The target is a HEAT repeat domain-containing protein from Bacteroidales: MEKNEILNSDCAVRRNAAGNPNTPADTLIELSKDSNCDVRSSAAGNPNTPADTLIELSKDSDYAVRSSAAGNPNTPADTLIELSKDSN

The starting design is a 91-residue minibinder: SMELKRRVKNIGDQMEVNKAALNRLLRERKQILEAGGDPEALREVEELIELIKDNLYEQFREVMRVAKETGDERVYREAKKRATRIMKVVQ

A model of the two together, with the target as the first chain:
């Protein structure tokens, strides 16, 4: 399924694509900006999501998205340290 | 007040984020040990683990202090329940 087909699909299709380890990085970058936090959380947990995108997701307004990014092994360690210091 | 209650929620949310970070670091420590326990890699990951644990202890103390300051017993009980559950990751 092409990037634009995914992005124009319903939430379940976008969430499945965000969680799919075969989804290309350029699509995951767009899914990380999705209006739906479940889609962004799935992108934050995806092994193919680029580190720069994970840095942005670690600053997401939704704590479940930030948790998914913090748990992703590709999130840089210095980003985890910055996250651990921000208690509001 | 609403401001204090919002802060209780936000500290709890941040503790959940630190729990996820800690769980990831604990998995990495396990992988390093299974791969032969390279001392430099272990030292690095254990420093991060200790930093996250220290921040969780500070957050636990702060959320309990702020929850008590609300004067609302339900907020205090719920904050204690949530924070105590999260702190099990440190055990």
């Amino acid at each position: 399924m092409e990037k634009n087909e995914i992005l124009n699909s319903d939430c379940a299709v976008r969430r499945n694509a965000a969680g799919n380890p075969n989804t290309p990085a350029d699509t995951l970058i767009e899914l990380s900006k999705d209006s739906n936090c479940d889609v962004r959380s799935s992108a934050a947990g995806n092994p193919n999501t680029p580190a720069d995108t994970l840095i942005e997701l670690s600053k997401d307004s939704d704590y479940a998205v930030r948790s998914s990014a913090a748990g992703n092994p590709n999130t840089p360690a210095d980003t985890l340290i910055e996250l651990s210091k921000d208690s509001n | 007040s609403m401001e204090l209650k919002r802060r209780v929620k936000n500290i709890g949310d941040q503790m959940e984020v630190n729990k996820a970070a800690l769980n990831r670091l604990l998995r990495e420590r396990k992988q390093i040990l299974e791969a032969g326990g390279d001392p430099e890699a272990l030292r690095e990951v254990e420093e991060l683990i200790e930093l996250i644990k220290d921040n969780l202890y500070e957050q636990f103390r702060e959320v309990m202090r702020v929850a008590k300051e609300t004067g609302d017993e339900r907020v205090y009980r719920e904050a204690k329940k949530r924070a105590t559950r999260i702190m099990k990751v440190v055990q």

The binder's first helix lies across target Tyr63, Arg66, Ser67, Leu80 and Leu83, and its Arg24 reaches the backbone of the target loop from Asn72 to Thr75. Its second helix meets target Ile81 and Ser84. All structures and effects on binding here are computed, not measured. Each round starts from the best design so far, called the reference.

## Round 1: position 48

Problem: Binder Leu48, in the second helix, rests against target Ile81. Does changing Leu48 to Met gain or lose affinity?

Solution: It gains predicted affinity and becomes the reference. Met48 touches both target Ile81 and Ala77, so its flexible reach probably covers this nonpolar patch better, although binder Gln14 and Leu51 lose contacts.

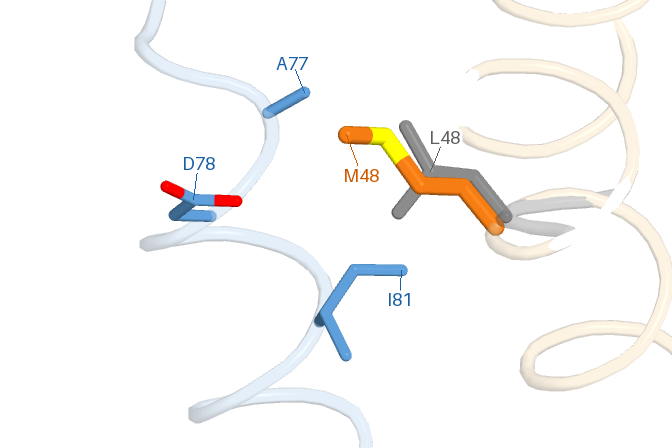
Leu48 to Met near target Ala77 and Ile81, with the old side chain gray, the new one orange and target residues blue. Only one of the repeated predictions is pictured each time, with dashes for its possible hydrogen bonds; only those that persist from model to model count as bonds in the text.

## Round 2: positions 16 and 24

Problem: Binder Glu16 touches target Tyr63. Binder Arg24 lies against target Gly71, Pro73 and Leu80 and hydrogen-bonds to the loop backbone at Asn72, Pro73 and Thr75. Do Glu16 to Ser and Arg24 to Thr give better affinity than the reference has?

Solution: No, predicted affinity is poorer. Ser16 only grazes the target, while Thr24 keeps target Leu80 and bonds to the backbone of Ala70 and Gly71. Losing the loop bonds may be the cost, but neither change is tested alone.

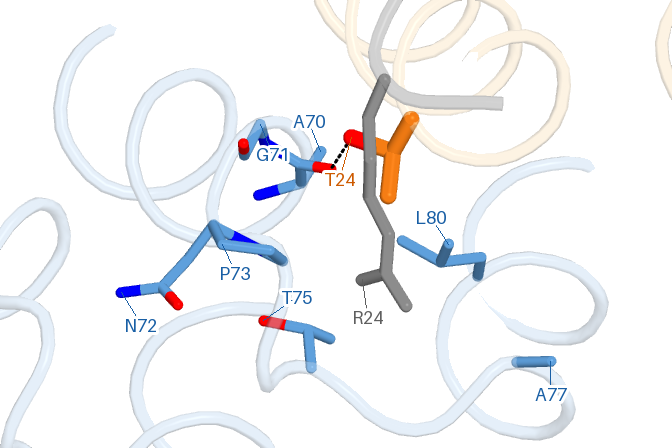
Arg24 to Thr near target Ala70, Gly71 and Pro73.

## Round 3: positions 17 and 20

Problem: Binder Val17 meets target Arg66, and binder Ala20 meets target Ser67. Good or bad for binding: Val17 to Gly with Ala20 to Lys?

Solution: Very bad, by prediction, and no reliable pose emerges. Glycine may remove packing and loosen the helix, while lysine may crowd a close approach.

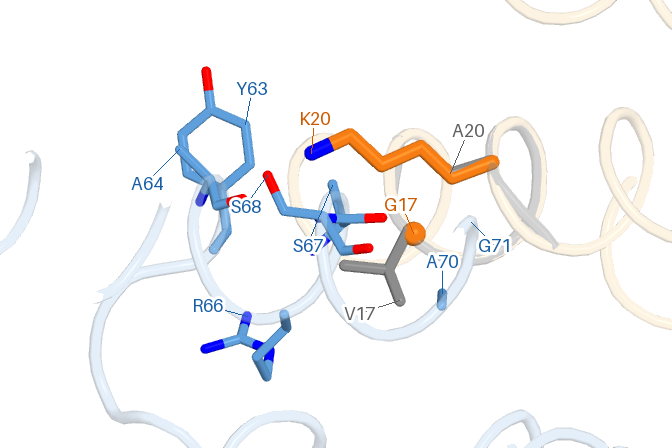
Val17 to Gly and Ala20 to Lys, overlaid on the earlier pose near target Arg66 and Ser67.

## Round 4: position 21

Problem: Binder Ala21 touches target Leu80. Does the Ala21 to Ile variant gain or lose affinity?

Solution: Neither; predicted affinity is about unchanged, and the reference stays. Ile21 reaches target Leu80, Leu83 and Ser84, but binder Ile52 leaves target Ile81, so gains and losses may cancel.

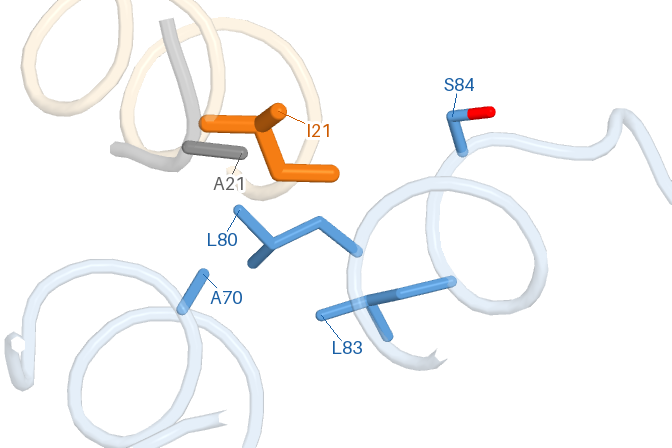
Ala21 to Ile near target Leu80, Leu83 and Ser84.

## Round 5: position 25

Problem: Binder Leu25 has no consistent target contact in the reference. Does Leu25 to Ala give better affinity?

Solution: No, predicted affinity is far poorer, and the binder's placement becomes uncertain. Direct contacts do not explain this; leucine may brace the helices or neighboring Arg24.

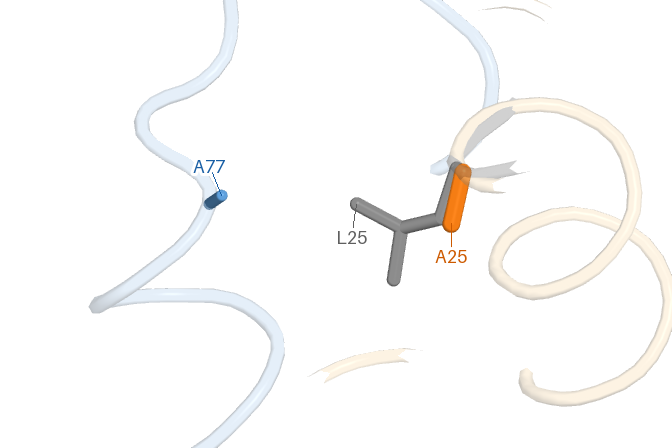
Leu25 to Ala, overlaid on the earlier pose near target Ala77.

## Round 6: positions 21 and 24

Problem: Binder Ala21 sits on target Leu80, and binder Arg24 holds the target loop. Is Ala21 to Gly with Arg24 to Met good or bad for binding?

Solution: The prediction is very bad, with no dependable pose. Methionine cannot donate arginine's hydrogen bonds, and glycine tends to destabilize helices, so either could be responsible.

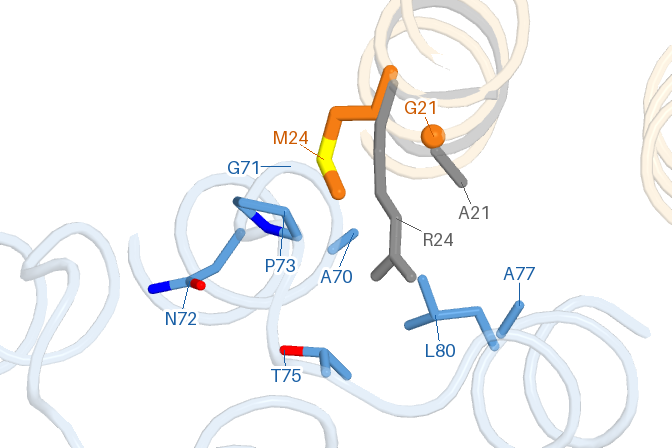
Ala21 to Gly and Arg24 to Met, overlaid on the earlier pose near target Pro73 and Leu80.

## Round 7: positions 13 and 51

Problem: Binder Asp13 lies against target Tyr63, and binder Leu51 just brushes target Ile81. With Asp13 to Glu and Leu51 to Tyr, is affinity gained or lost?

Solution: Predicted affinity is gained, and both changes enter the reference. Glu13 stays on target Tyr63, while Tyr51 covers target Ile81 and Lys85. The larger ring plausibly closes a gap, though its share cannot be separated from that of Glu13.

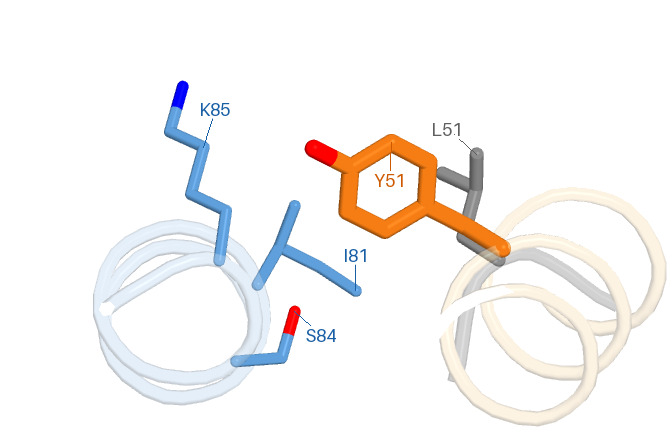
Leu51 to Tyr near target Ile81 and Lys85.

## Round 8: positions 2 and 16

Problem: Binder Met2 makes no lasting target contact, and binder Glu16 touches target Tyr63. Do Met2 to Asp and Glu16 to His improve on the reference's affinity?

Solution: No, computed affinity is poorer. Asp2 remains off the interface and His16 still meets target Tyr63, but binder Arg7 loses a hydrogen bond to the backbone of target Ser87. The changed residues' own contacts offer no explanation.

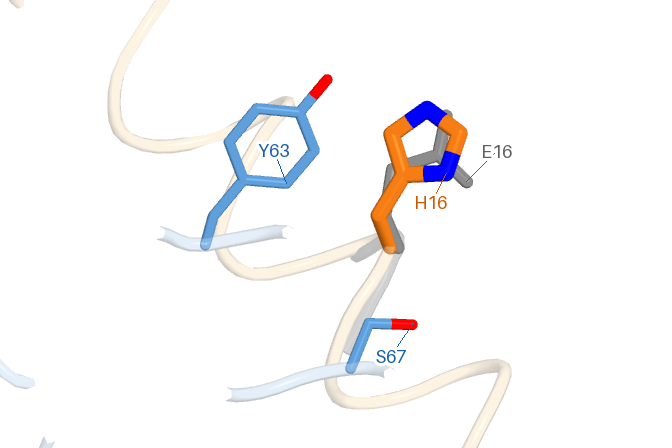
Glu16 to His near target Tyr63 and Ser67.

## Round 9: positions 13 and 21

Problem: Binder Glu13 and Ala21 touch target Tyr63 and Leu80, respectively. Good or bad for binding: Glu13 to Asp with Ala21 to Arg?

Solution: Very bad, in the prediction, which cannot place the binder reliably. Earlier references accommodate Asp13, so suspicion falls on putting a long, charged arginine against a nonpolar leucine.

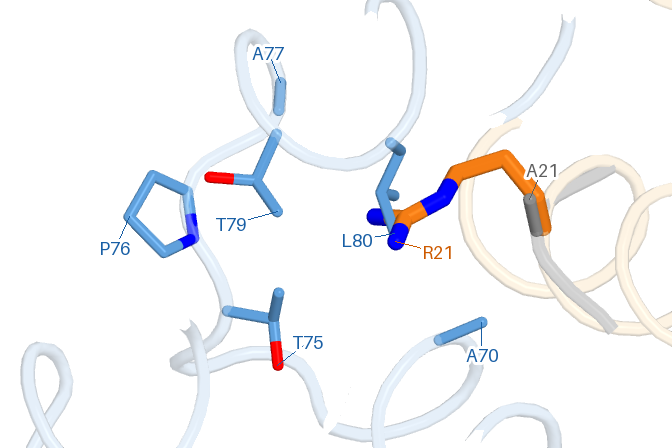
Ala21 to Arg, overlaid on the earlier pose near target Ala77 and Leu80.

## Round 10: positions 14 and 18

Problem: Binder Gln14 and Asn18 hydrogen-bond to the target backbone at Asp86 and Ser84, respectively. Does Gln14 to Thr with Asn18 to Phe gain or lose affinity?

Solution: It loses a great deal of predicted affinity. Phe18 lies on target Leu83, Ser84 and Ser87, and Thr14 hardly reaches target Ser87. Both backbone bonds disappear, as does the bond from binder Arg24 to target Pro73. Added packing apparently cannot replace them.

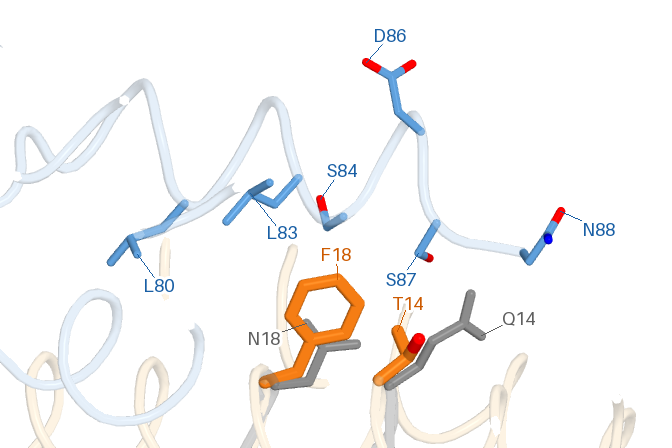
Gln14 to Thr and Asn18 to Phe near target Ser84, Asp86 and Ser87.

## Round 11: positions 13 and 24

Problem: Binder Glu13 meets target Tyr63, and binder Arg24 bonds to the target loop. Do Glu13 to Val and Arg24 to Ile give better affinity?

Solution: No, expected affinity is far poorer, with no trustworthy pose. Isoleucine's side chain offers the loop no hydrogen bonds, a likely cause, though valine may contribute.

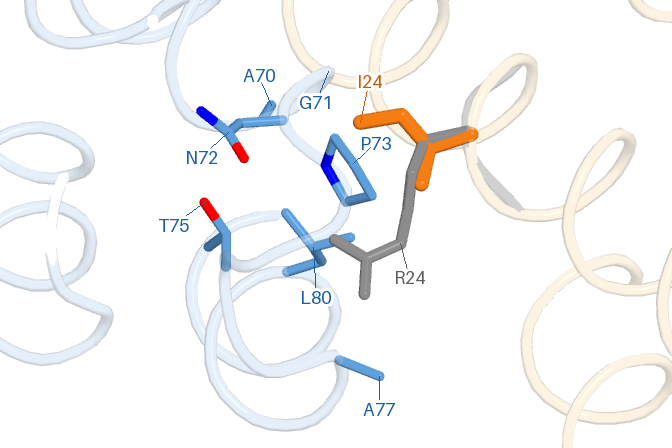
Arg24 to Ile, overlaid on the earlier pose near target Asn72, Pro73 and Thr75.

## Round 12: positions 13 and 52

Problem: Binder Glu13 and Ile52 rest on target Tyr63 and Ile81, respectively. Good or bad for binding: Glu13 to Trp with Ile52 to Val?

Solution: Very bad, as modelled. Val52 keeps its contact, and Trp13 hydrogen-bonds to target Tyr63 and Ser67 and reaches Leu83 and Asp86. But the pose shifts, taking binder Glu16 off target Tyr63 and binder Val17 off target Arg66. The bulky ring may win its contacts by displacing the helix.

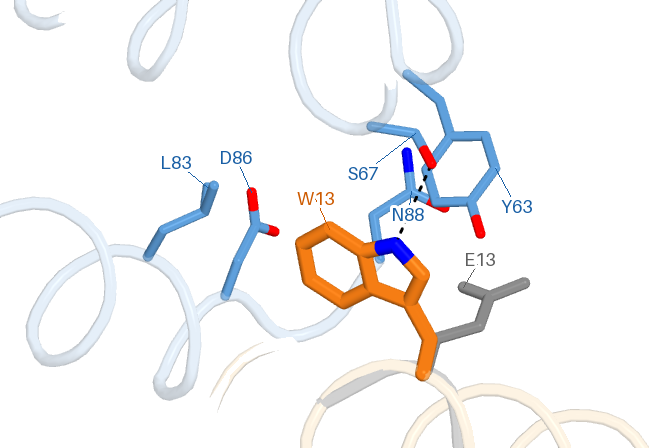
Glu13 to Trp near target Tyr63 and Ser67, with the old binder overlaid on the new pose.

## Round 13: positions 7 and 20

Problem: Binder Arg7 bonds to the backbone of target Ser87, and binder Ala20 touches target Ser67. Do Arg7 to His and Ala20 to Met gain or lose affinity?

Solution: They lose predicted affinity. Met20 spreads over target Ser67, Ala70 and Gly71, while His7 makes no stable contact. Crowding at position 20 or the missing bond could be to blame.

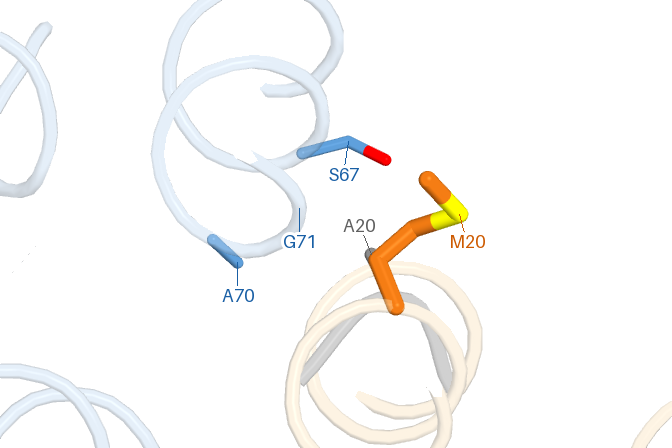
Ala20 to Met near target Ser67, Ala70 and Gly71.

## Round 14: positions 13 and 17

Problem: Binder Glu13 touches target Tyr63, and binder Val17 sits against target Arg66 and Ser67. Is affinity better with Glu13 to Leu and Val17 to Tyr?

Solution: No, it is predicted to be far poorer. Leu13 keeps target Tyr63, and Tyr17 reaches target Arg66, Ala70 and Leu83, but the binder moves and its Arg7 and Glu16 lose contacts. Tyrosine may be too large for valine's place.

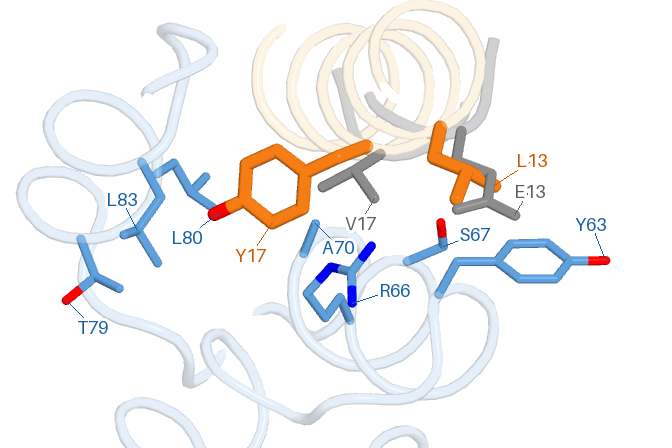
Glu13 to Leu and Val17 to Tyr near target Tyr63, Arg66 and Leu83.

## Round 15: positions 13 and 16

Problem: Binder Glu13 and Glu16 both lean on target Tyr63. Good or bad for binding: Glu13 to Arg with Glu16 to Pro?

Solution: Very bad, by computation, and the pose is uncertain. Proline probably disrupts the helix, and the new arginine may be repelled by target Arg66.

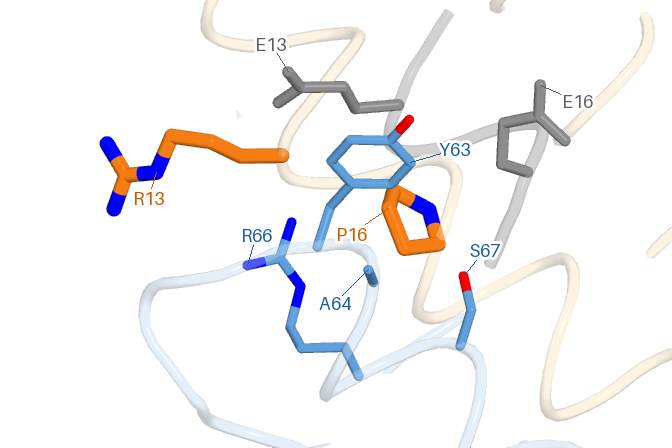
Glu13 to Arg and Glu16 to Pro, overlaid on the earlier pose near target Tyr63 and Arg66.

## Round 16: positions 7 and 8

Problem: Binder Arg7 bonds to the backbone of target Ser87, while binder Val8 has no regular target contact. Does Arg7 to Lys with Val8 to Ile gain or lose affinity?

Solution: Neither; predicted affinity is about the same, and the reference stays. Neither new residue holds the target, suggesting that the Arg7 bond matters little and is a weak explanation for earlier losses.

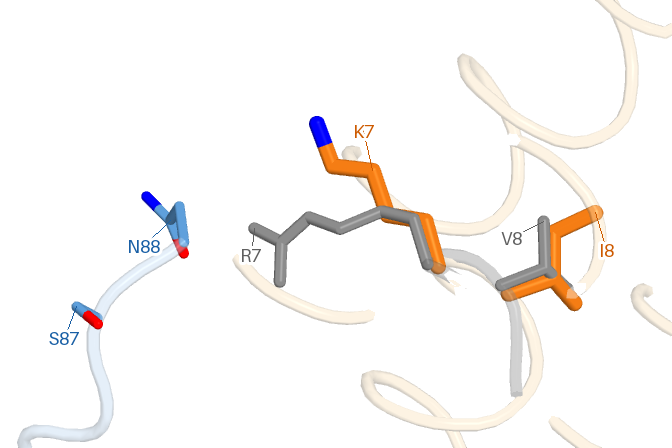
Arg7 to Lys and Val8 to Ile near target Ser87 and Asn88.

## Round 17: positions 59 and 62

Problem: Binder Gln59 skims target Ser84, and binder Glu62 has no settled target contact. Do Gln59 to Asn and Glu62 to Lys give better affinity?

Solution: Yes, predicted affinity is better, and both enter the reference. Asn59 only brushes target Asp86, while Lys62 forms a salt bridge with it and bonds to the backbone of target Asn88. Binder Asn10 and Ile11 also engage target Asn88, though the Arg7 bond goes. Reversing the charge near an aspartate is the likelier cause, but it is not isolated.

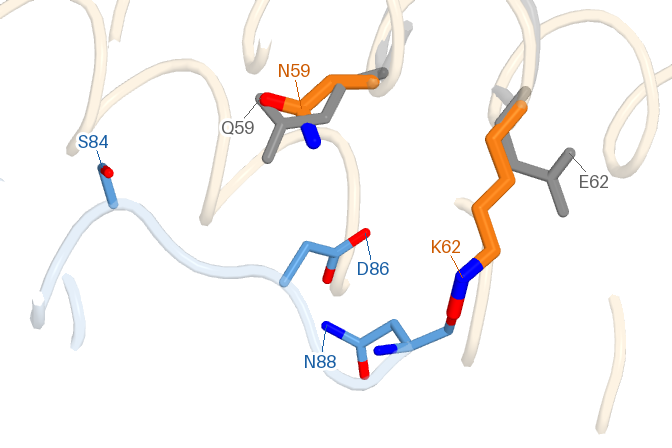
Gln59 to Asn and Glu62 to Lys near target Asp86 and Asn88.

## Round 18: positions 14 and 24

Problem: Binder Gln14 now bonds to the backbone of target Leu83 and touches Asp86, and binder Arg24 holds the target loop. Good or bad for binding: Gln14 to Met with Arg24 to Glu?

Solution: Very bad, the prediction says, and no reliable placement remains. Neither new side chain can donate the old hydrogen bonds, and glutamate probably suits the loop's carbonyl oxygens poorly.

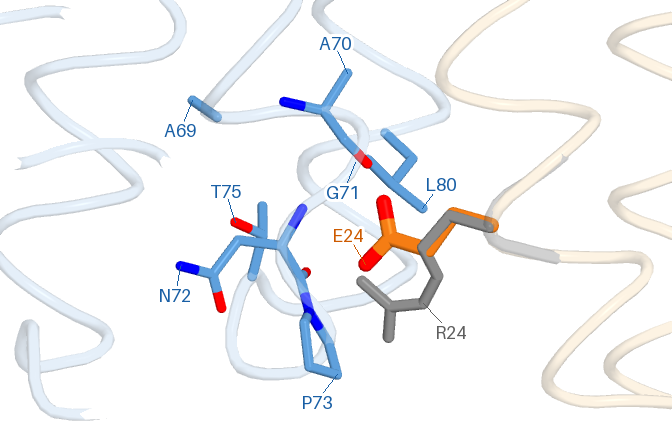
Arg24 to Glu, overlaid on the earlier pose near target Asn72, Pro73 and Thr75.

## What the target wants

The best design comes from round 17 and is predicted to bind far better than the start. It carries Asp13 to Glu, Leu48 to Met, Leu51 to Tyr, Gln59 to Asn and Glu62 to Lys.

Its sequence is: SMELKRRVKNIGEQMEVNKAALNRLLRERKQILEAGGDPEALREVEEMIEYIKDNLYENFRKVMRVAKETGDERVYREAKKRATRIMKVVQ

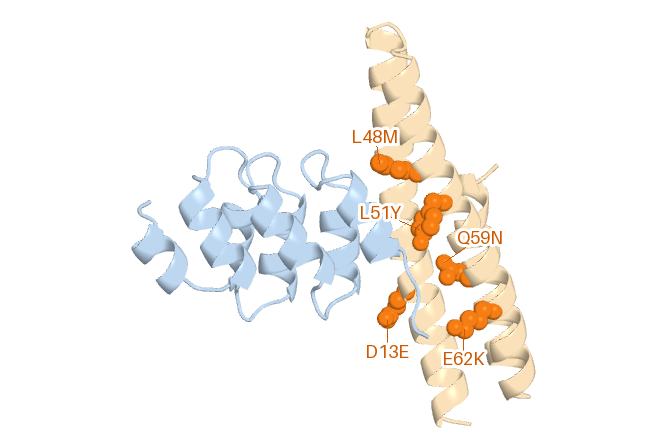
The final complex, with the target pale blue, the binder pale orange and side chains that differ from the start as orange spheres.

The predictions favor hydrogen-bond donors facing the target's exposed backbone: binder Arg24 at the loop, and binder Gln14 and Asn18 around target Leu83 and Ser84. Every variant replacing one of these fares worse, although each carries a second change. Binder Arg27 and Asn55 also bond to target backbone but are untested.

Along the first helix, the predictions favor compact residues at binder Val17, Ala20 and Ala21, with isoleucine tolerated at 21. They also favor keeping binder Leu25, and the best design sets Glu13 and Glu16 against target Tyr63. Variants that put glycine, proline or bulky rings on this face fare poorly, even when they add contacts.

On the second helix, the predictions favor reach and complementary charge. Binder Met48 over target Ala77 and Ile81 is the only improvement shown alone. Paired changes support binder Tyr51 against target Ile81, and a positive binder Lys62 beside target Asp86.